# Side-chain changes in a minibinder for an antibiotic biosynthesis monooxygenase

The target was an antibiotic biosynthesis monooxygenase from Gammaproteobacteria, possibly a single domain of the protein.

Target sequence: MSYQLIVQFKVKDGKADQFVEIMQNAKSRIAEAPGCQGVEVLLSADNPNKVVLSEVWETTELHDQYAAKMRESGSMDQMATFLDGMPESEIFEIK

The starting design was a helical minibinder of 87 residues: SEESEEERDRAQERIYRFFAERAYKSVNILLEERSDLSEDQKRRLLDAKSKFEDLFERAETEPFSALKEDFRRAYNEFRDVLEEILQ

The two are predicted to dock like this:
Amino acid sequence: MSYQLIVQFKVKDGKADQFVEIMQNAKSRIAEAPGCQGVEVLLSADNPNKVVLSEVWETTELHDQYAAKMRESGSMDQMATFLDGMPESEIFEIK
Amino acid sequence: SEESEEERDRAQERIYRFFAERAYKSVNILLEERSDLSEDQKRRLLDAKSKFEDLFERAETEPFSALKEDFRRAYNEFRDVLEEILQ
């Protein structure tokens, strides 16, 4: 049984291309994490400021472990300057 | 249902908390390591720091629905000052 996490980012006007590059780097890191089964970066065809990070995880616990590791990384979160607010997310069980 | 709404609130809280905790760490790094902050920027970072600390404490006992807007506000305050600093 696996889970799909959808994270939706509202990106500031004119910043989507740079943000997608940041997300491609994040995709590479996430793909190496224990329990990650796939990652995609999606740019909305209808909304040029909507970027989605789609992650597939073996268990929610393995995702939570990765998230905790990233919170402890110590890197400054410059990603905030690209965003028009807090990202939204939903997690789904893959049947 | 009430259980279904609670599950959505928990899922939403995870992402809000993730980004808020990263923002909080960034505020602390800026206050510790930047020597070029204006007095106004220092005040705004200290204010954001205090708001995040209050939200993390309240999250122990309050439902996320009561905190969601305050998380958004604190995050946006951090973002606005960070943009000025990084220009």

The site spanned the target's helical residues from Thr60 to Thr81, adjoining loops, and strand residues including Phe9 and Ser89. The binder faced it with helices 1 and 3. All structures were models, and all effects on binding were predictions from scoring them, with nothing measured. Each trial was built on and compared with the best design so far, and its changes were discarded unless stated otherwise.

## Trial 1

Arg72Phe with Arg79Gln was inferior by the score. In helix 3, Arg72 had only grazed target Met86, while Arg79 had packed against target Ala80 and hydrogen-bonded to the Leu83 backbone. The binder shifted, bringing Phe72 to target Ser73 and Gln79 to Ala68 and Lys69. Binder Tyr16 lost its hydrogen bond to target Glu88.

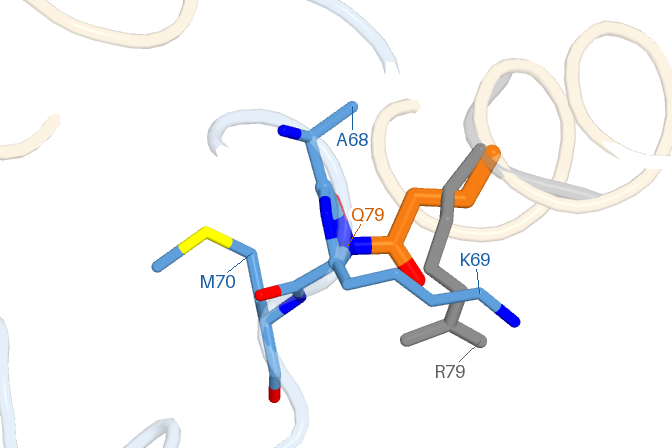
Arg79Gln near target Ala68, Lys69 and Met70, with the old binder overlaid on the new pose (old side chain gray, new orange, target blue). In every panel, a dashed line is a polar contact in that particular model; only those that persist from model to model count as bonds in the text.

## Trial 2

Arg8Gln, Ala11Lys and Phe18Met, all in helix 1, left the score about level. Gln8 gained a hydrogen bond to the target's Ile91 backbone. Where Ala11 had hardly reached, Lys11 met target Leu5, Ile91 and His63 and formed a salt bridge with Asp64. Met18 kept the phenylalanine's partners. Binder Ile15 left target Ser89, perhaps offsetting the gains.

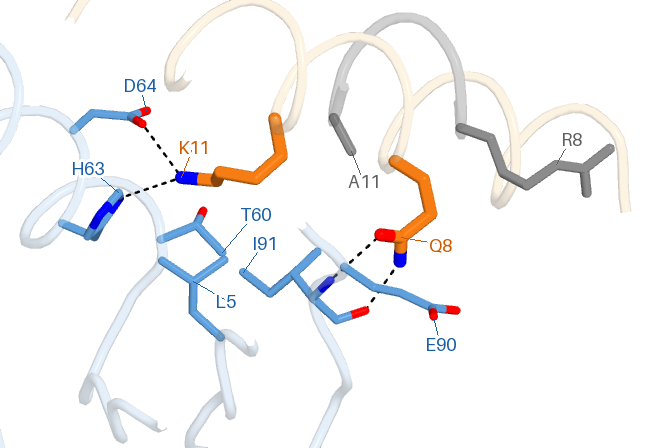
Ala11Lys and Arg8Gln with target Leu5, His63, Asp64 and Ile91.

## Trial 3

By the score, Arg22Lys with Tyr75Val was far inferior, and no reliable pose emerged. Arg22 had linked the target's Met70 backbone and Asp77, while Tyr75 had covered target Ala80, Gly85 and Met86. Lysine keeps the charge but lacks arginine's broad hydrogen-bonding group, and valine is much smaller than tyrosine. Either could have mattered.

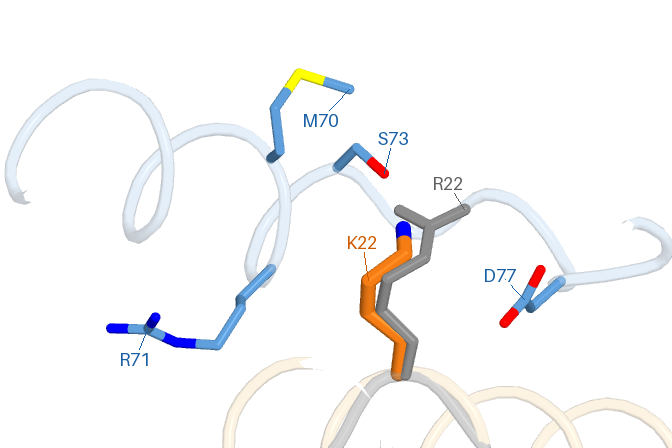
Arg22Lys overlaid on the earlier pose, beside target Met70, Arg71 and Asp77.

## Trial 4

Phe19Tyr and Ile29Ala gave a design far inferior by the score. Tyr19 retained target Phe9, Met79 and Pro87 but lost Met86, and its hydroxyl may have suited these nonpolar surroundings poorly. Ala29 gave up isoleucine's faint contact with the target loop around Met76.

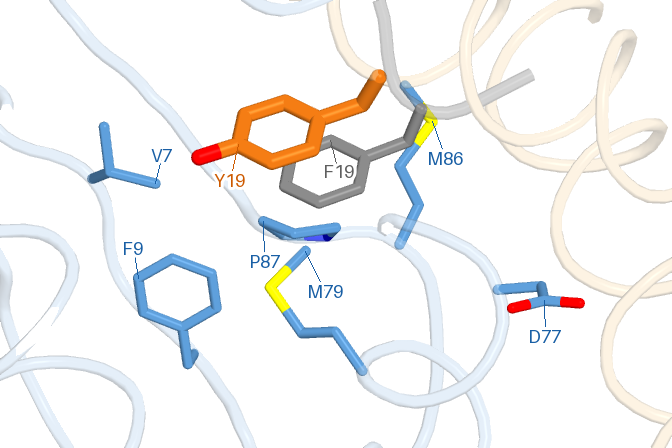
Phe19Tyr among target Phe9, Met79, Met86 and Pro87.

## Trial 5

Glu21Ala, Arg22Met and Lys25Arg together proved inferior by the score. Ala21 still touched target Arg71, without glutamate's salt bridge. Met22 packed against target Met76, Asp77 and Met79 but could not reproduce arginine's polar bonds. Arg25 took over the salt bridge to Asp77, while binder Ser26 and Leu30 lost Met76.

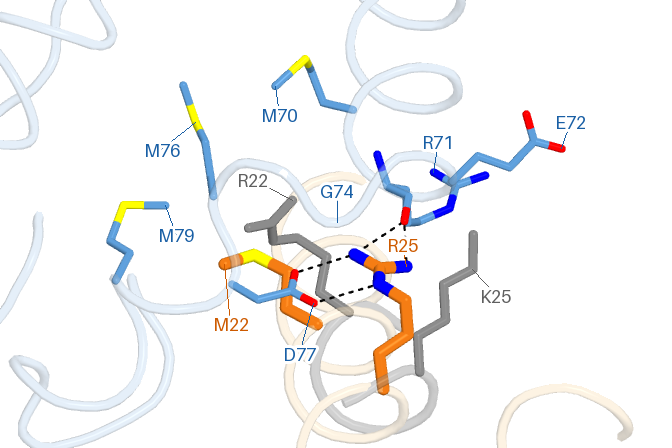
Lys25Arg and Arg22Met near target Arg71, Met76, Asp77 and Met79.

## Trial 6

The combination of Gln12Arg, Ser26Pro and Arg72Gln was far inferior by the score and could not be placed with confidence. Binder Gln12 and Arg72 had been marginal contacts, but Ser26 had packed against target Met76 and hydrogen-bonded to the Asp77 backbone. Proline lacks that hydroxyl and may also have distorted helix 1.

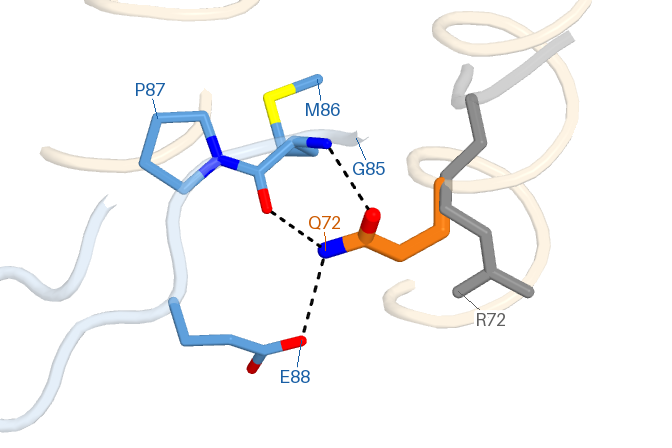
Arg72Gln near target Gly85, Met86, Pro87 and Glu88.

## Trial 7

With Phe18Asn, Leu30Phe and Arg72Met, the design was far inferior by the score, and its pose was uncertain. Phe18 had rested against target Ala67, Met70 and Arg71, a surface probably ill suited to small, polar asparagine. A ring replacing Leu30 might also have crowded target Met76.

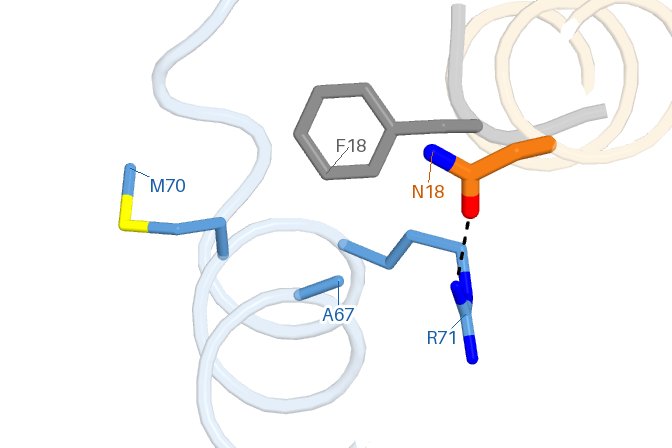
Phe18Asn beside target Ala67, Met70 and Arg71.

## Trial 8

Leu82Ala plus Glu83Asp came out inferior by the score. Both shorter side chains in helix 3 lost target Thr81, although Asp83 kept the salt bridge to target Lys12. Binder Phe18 and Phe19 also lost packing, suggesting that the disturbance reached helix 1.

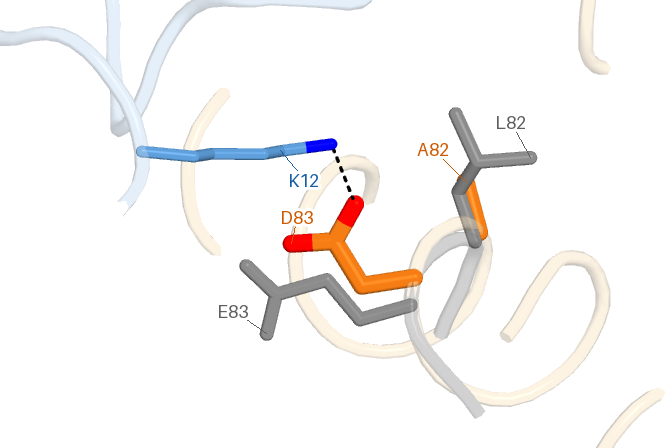
Leu82Ala and Glu83Asp with target Lys12, the old binder overlaid on the new pose.

## Trial 9

The score rated Arg22His with Glu83Arg inferior. His22 hydrogen-bonded to target Asp77 but lacked arginine's salt bridge and its bond to the Met70 backbone. Arg83 gained backbone hydrogen bonds, yet put a positive charge beside target Lys12, probably turning attraction into repulsion.

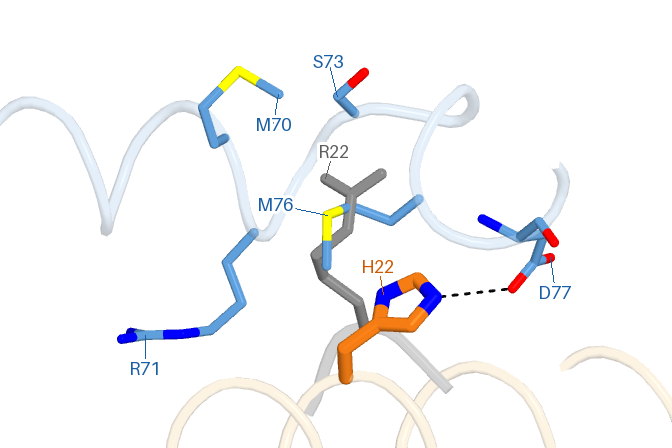
Arg22His near target Met70, Met76 and Asp77.

## Trial 10

Ala11Tyr with Ile29Leu was superior by the score, and both changes were kept in the new best design so far. Tyr11 reached target Ile91, which alanine had not. Leu29 packed against target Met76, which isoleucine had only brushed, and binder Ile15 gained target Leu5. Added nonpolar packing at both ends of the site was a plausible cause.

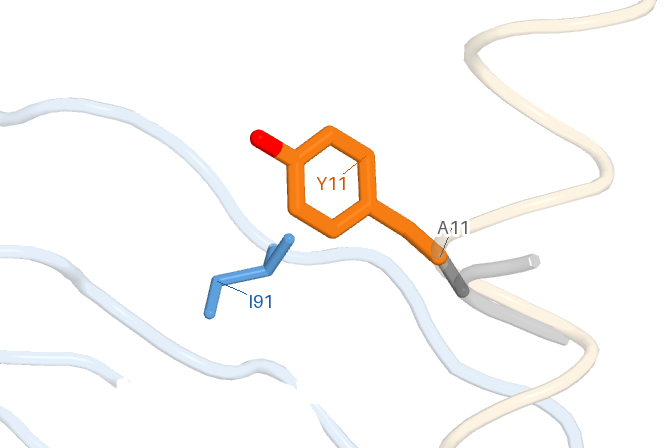
Ala11Tyr beside target Ile91.

## Trial 11

Arg14Ala and Lys25Asp made the design far inferior by the score. Ala14 gave up the salt bridge to target Asp64, and Asp25 lacked lysine's packing against target Arg71. Neither short side chain held a steady contact, and binder Phe19 lost target Phe9.

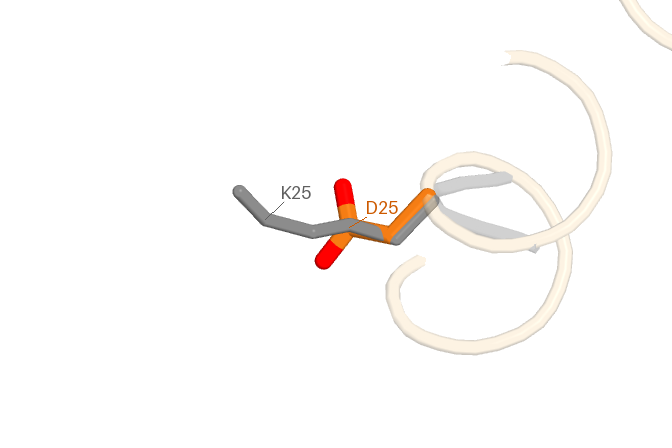
Lys25Asp, with the old binder overlaid on the new pose and no target residue near enough to draw.

## Trial 12

By the score, Glu21Ala, Lys25Arg and Tyr75Phe were jointly superior, and all were carried into the new best design so far. Ala21 touched target Arg71 without the former salt bridge, and Arg25 only skimmed the target from Arg71 to Ser75. Phe75 kept tyrosine's packing against target Ala80, Gly85 and Met86. The contacts did not explain the gain, though shedding a hydroxyl may have suited that patch. The first two changes had also appeared in trial 5, casting suspicion there on Arg22Met.

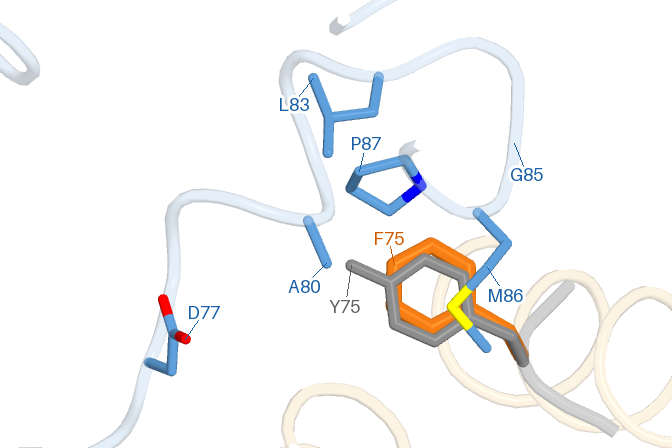
Tyr75Phe beside target Ala80, Gly85 and Met86.

## Trial 13

Gln12Met, Arg79Met and Leu86Ile were together far inferior by the score, with no dependable pose. Gln12 had scarcely met the target, and Leu86 had packed against target Gln78. Arg79 had hydrogen-bonded to the target's Leu83 backbone, which a methionine side chain cannot replicate. That bond may have outweighed arginine's repulsion from target Lys12.

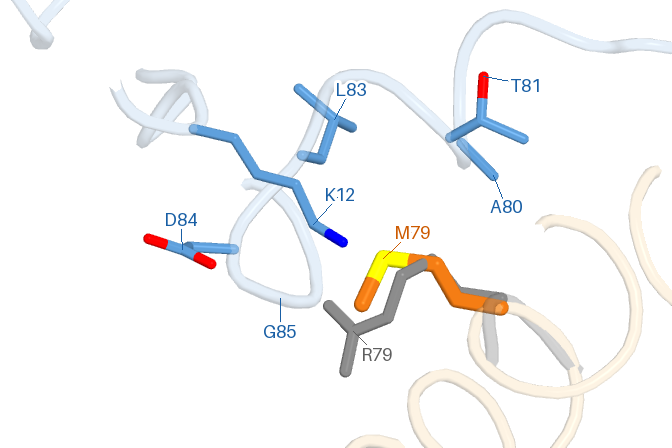
Arg79Met overlaid on the earlier pose, near target Lys12, Ala80 and Leu83.

## Trial 14

Ile15Thr with Arg22Met yielded a design inferior by the score. Thr15 hydrogen-bonded to target Ser89 but lost isoleucine's packing against Leu5. Met22 lay along target Gly74, Ser75 and Met76, without arginine's bonds to Met70 and Asp77. Nonpolar contact again seemed a poor substitute for those bonds.

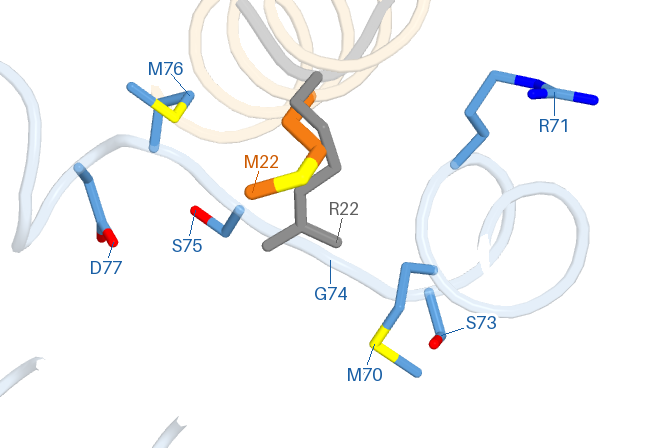
Arg22Met near target Met70, Gly74, Ser75, Met76 and Asp77.

## Trial 15

The pair Tyr11Lys and Ser26Thr was far inferior by the score. In the best design so far, Tyr11 had packed against target Leu5, Thr60, His63 and Ile91 and hydrogen-bonded to His63. Lys11 kept only Ile91, without the salt bridge seen in trial 2. Thr26 preserved serine's contacts, so losing the ring was the likelier cause.

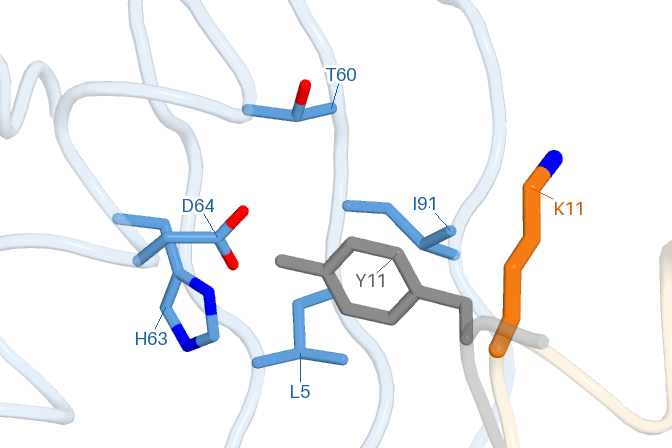
Tyr11Lys with target Leu5, Thr60, His63 and Ile91.

## Trial 16

Leu30Asp, Phe75Tyr and Leu82Asp produced a variant far inferior by the score. Both leucines had packed against target Met76, and Leu82 also against Thr81. Neither aspartate made steady contact, consistent with charge being unsuited to this surface. Tyr75 exchanged packing against target Ala80 for a hydrogen bond to its backbone.

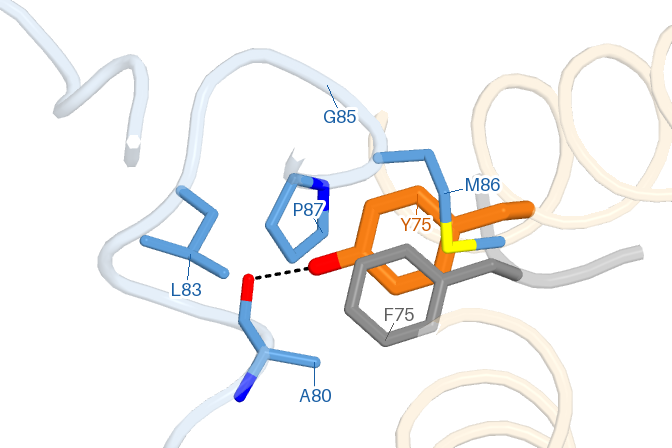
Phe75Tyr beside target Ala80, Gly85 and Met86.

## Trial 17

Arg14Gln, Ile15Leu and Glu83Lys were inferior by the score. Gln14 reduced the salt bridge with target Asp64 to a hydrogen bond. Leu15 moved from target Leu5 and Ser89 to Val7, Pro87 and Glu88, and Lys83 switched its salt bridge from target Lys12 to Asp84. Binder Tyr11 also lost its bond to target His63.

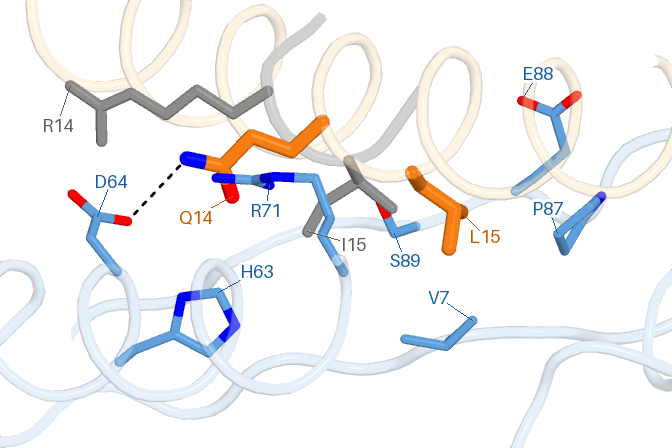
Ile15Leu and Arg14Gln near target Val7, Asp64, Pro87 and Glu88.

## The final design and what the target wants

The best design overall came from trial 12 and carried Ala11Tyr, Glu21Ala, Lys25Arg, Ile29Leu and Tyr75Phe. It was far superior to the start by the score, with a confidently predicted interface.

Final sequence: SEESEEERDRYQERIYRFFAARAYRSVNLLLEERSDLSEDQKRRLLDAKSKFEDLFERAETEPFSALKEDFRRAFNEFRDVLEEILQ

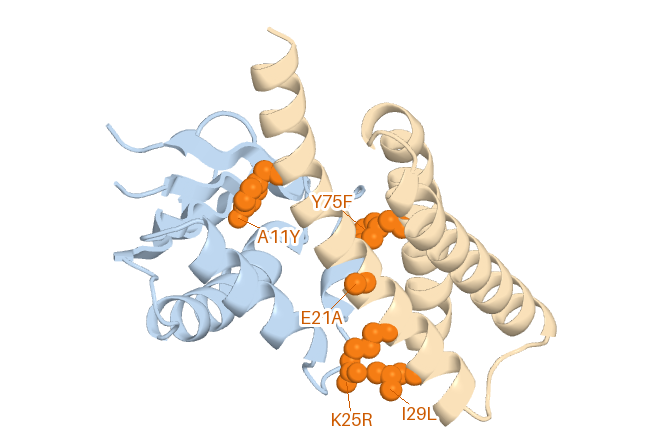
The final complex, with the target pale blue, the binder pale orange and side chains that differ from the start as orange spheres.

No change was tested alone, so individual preferences remained inferences. The predictions favored large, mostly nonpolar side chains along helix 1: Tyr11 against target His63 and Ile91, Ile15 against Leu5, Phe18 against Ala67 and Met70, and Phe19 against Val7, Phe9 and Met79. They also favored binder Phe75 over target Ala80 and Met86, and binder Leu30 and Leu82 at target Met76.

Around this packing, the favored polar pairs, binder first, were Arg14 with Asp64, Tyr16 with Glu88, Arg22 with Asp77 and the Met70 backbone, Ser26 with the Asp77 backbone, Arg79 with the Leu83 backbone, and Glu83 with Lys12. The predictions argued against replacing binder Arg22 or Arg79, reversing the charge at 83, putting proline at 26, adding a hydroxyl at 19, or placing small or acidic side chains at the main nonpolar contacts.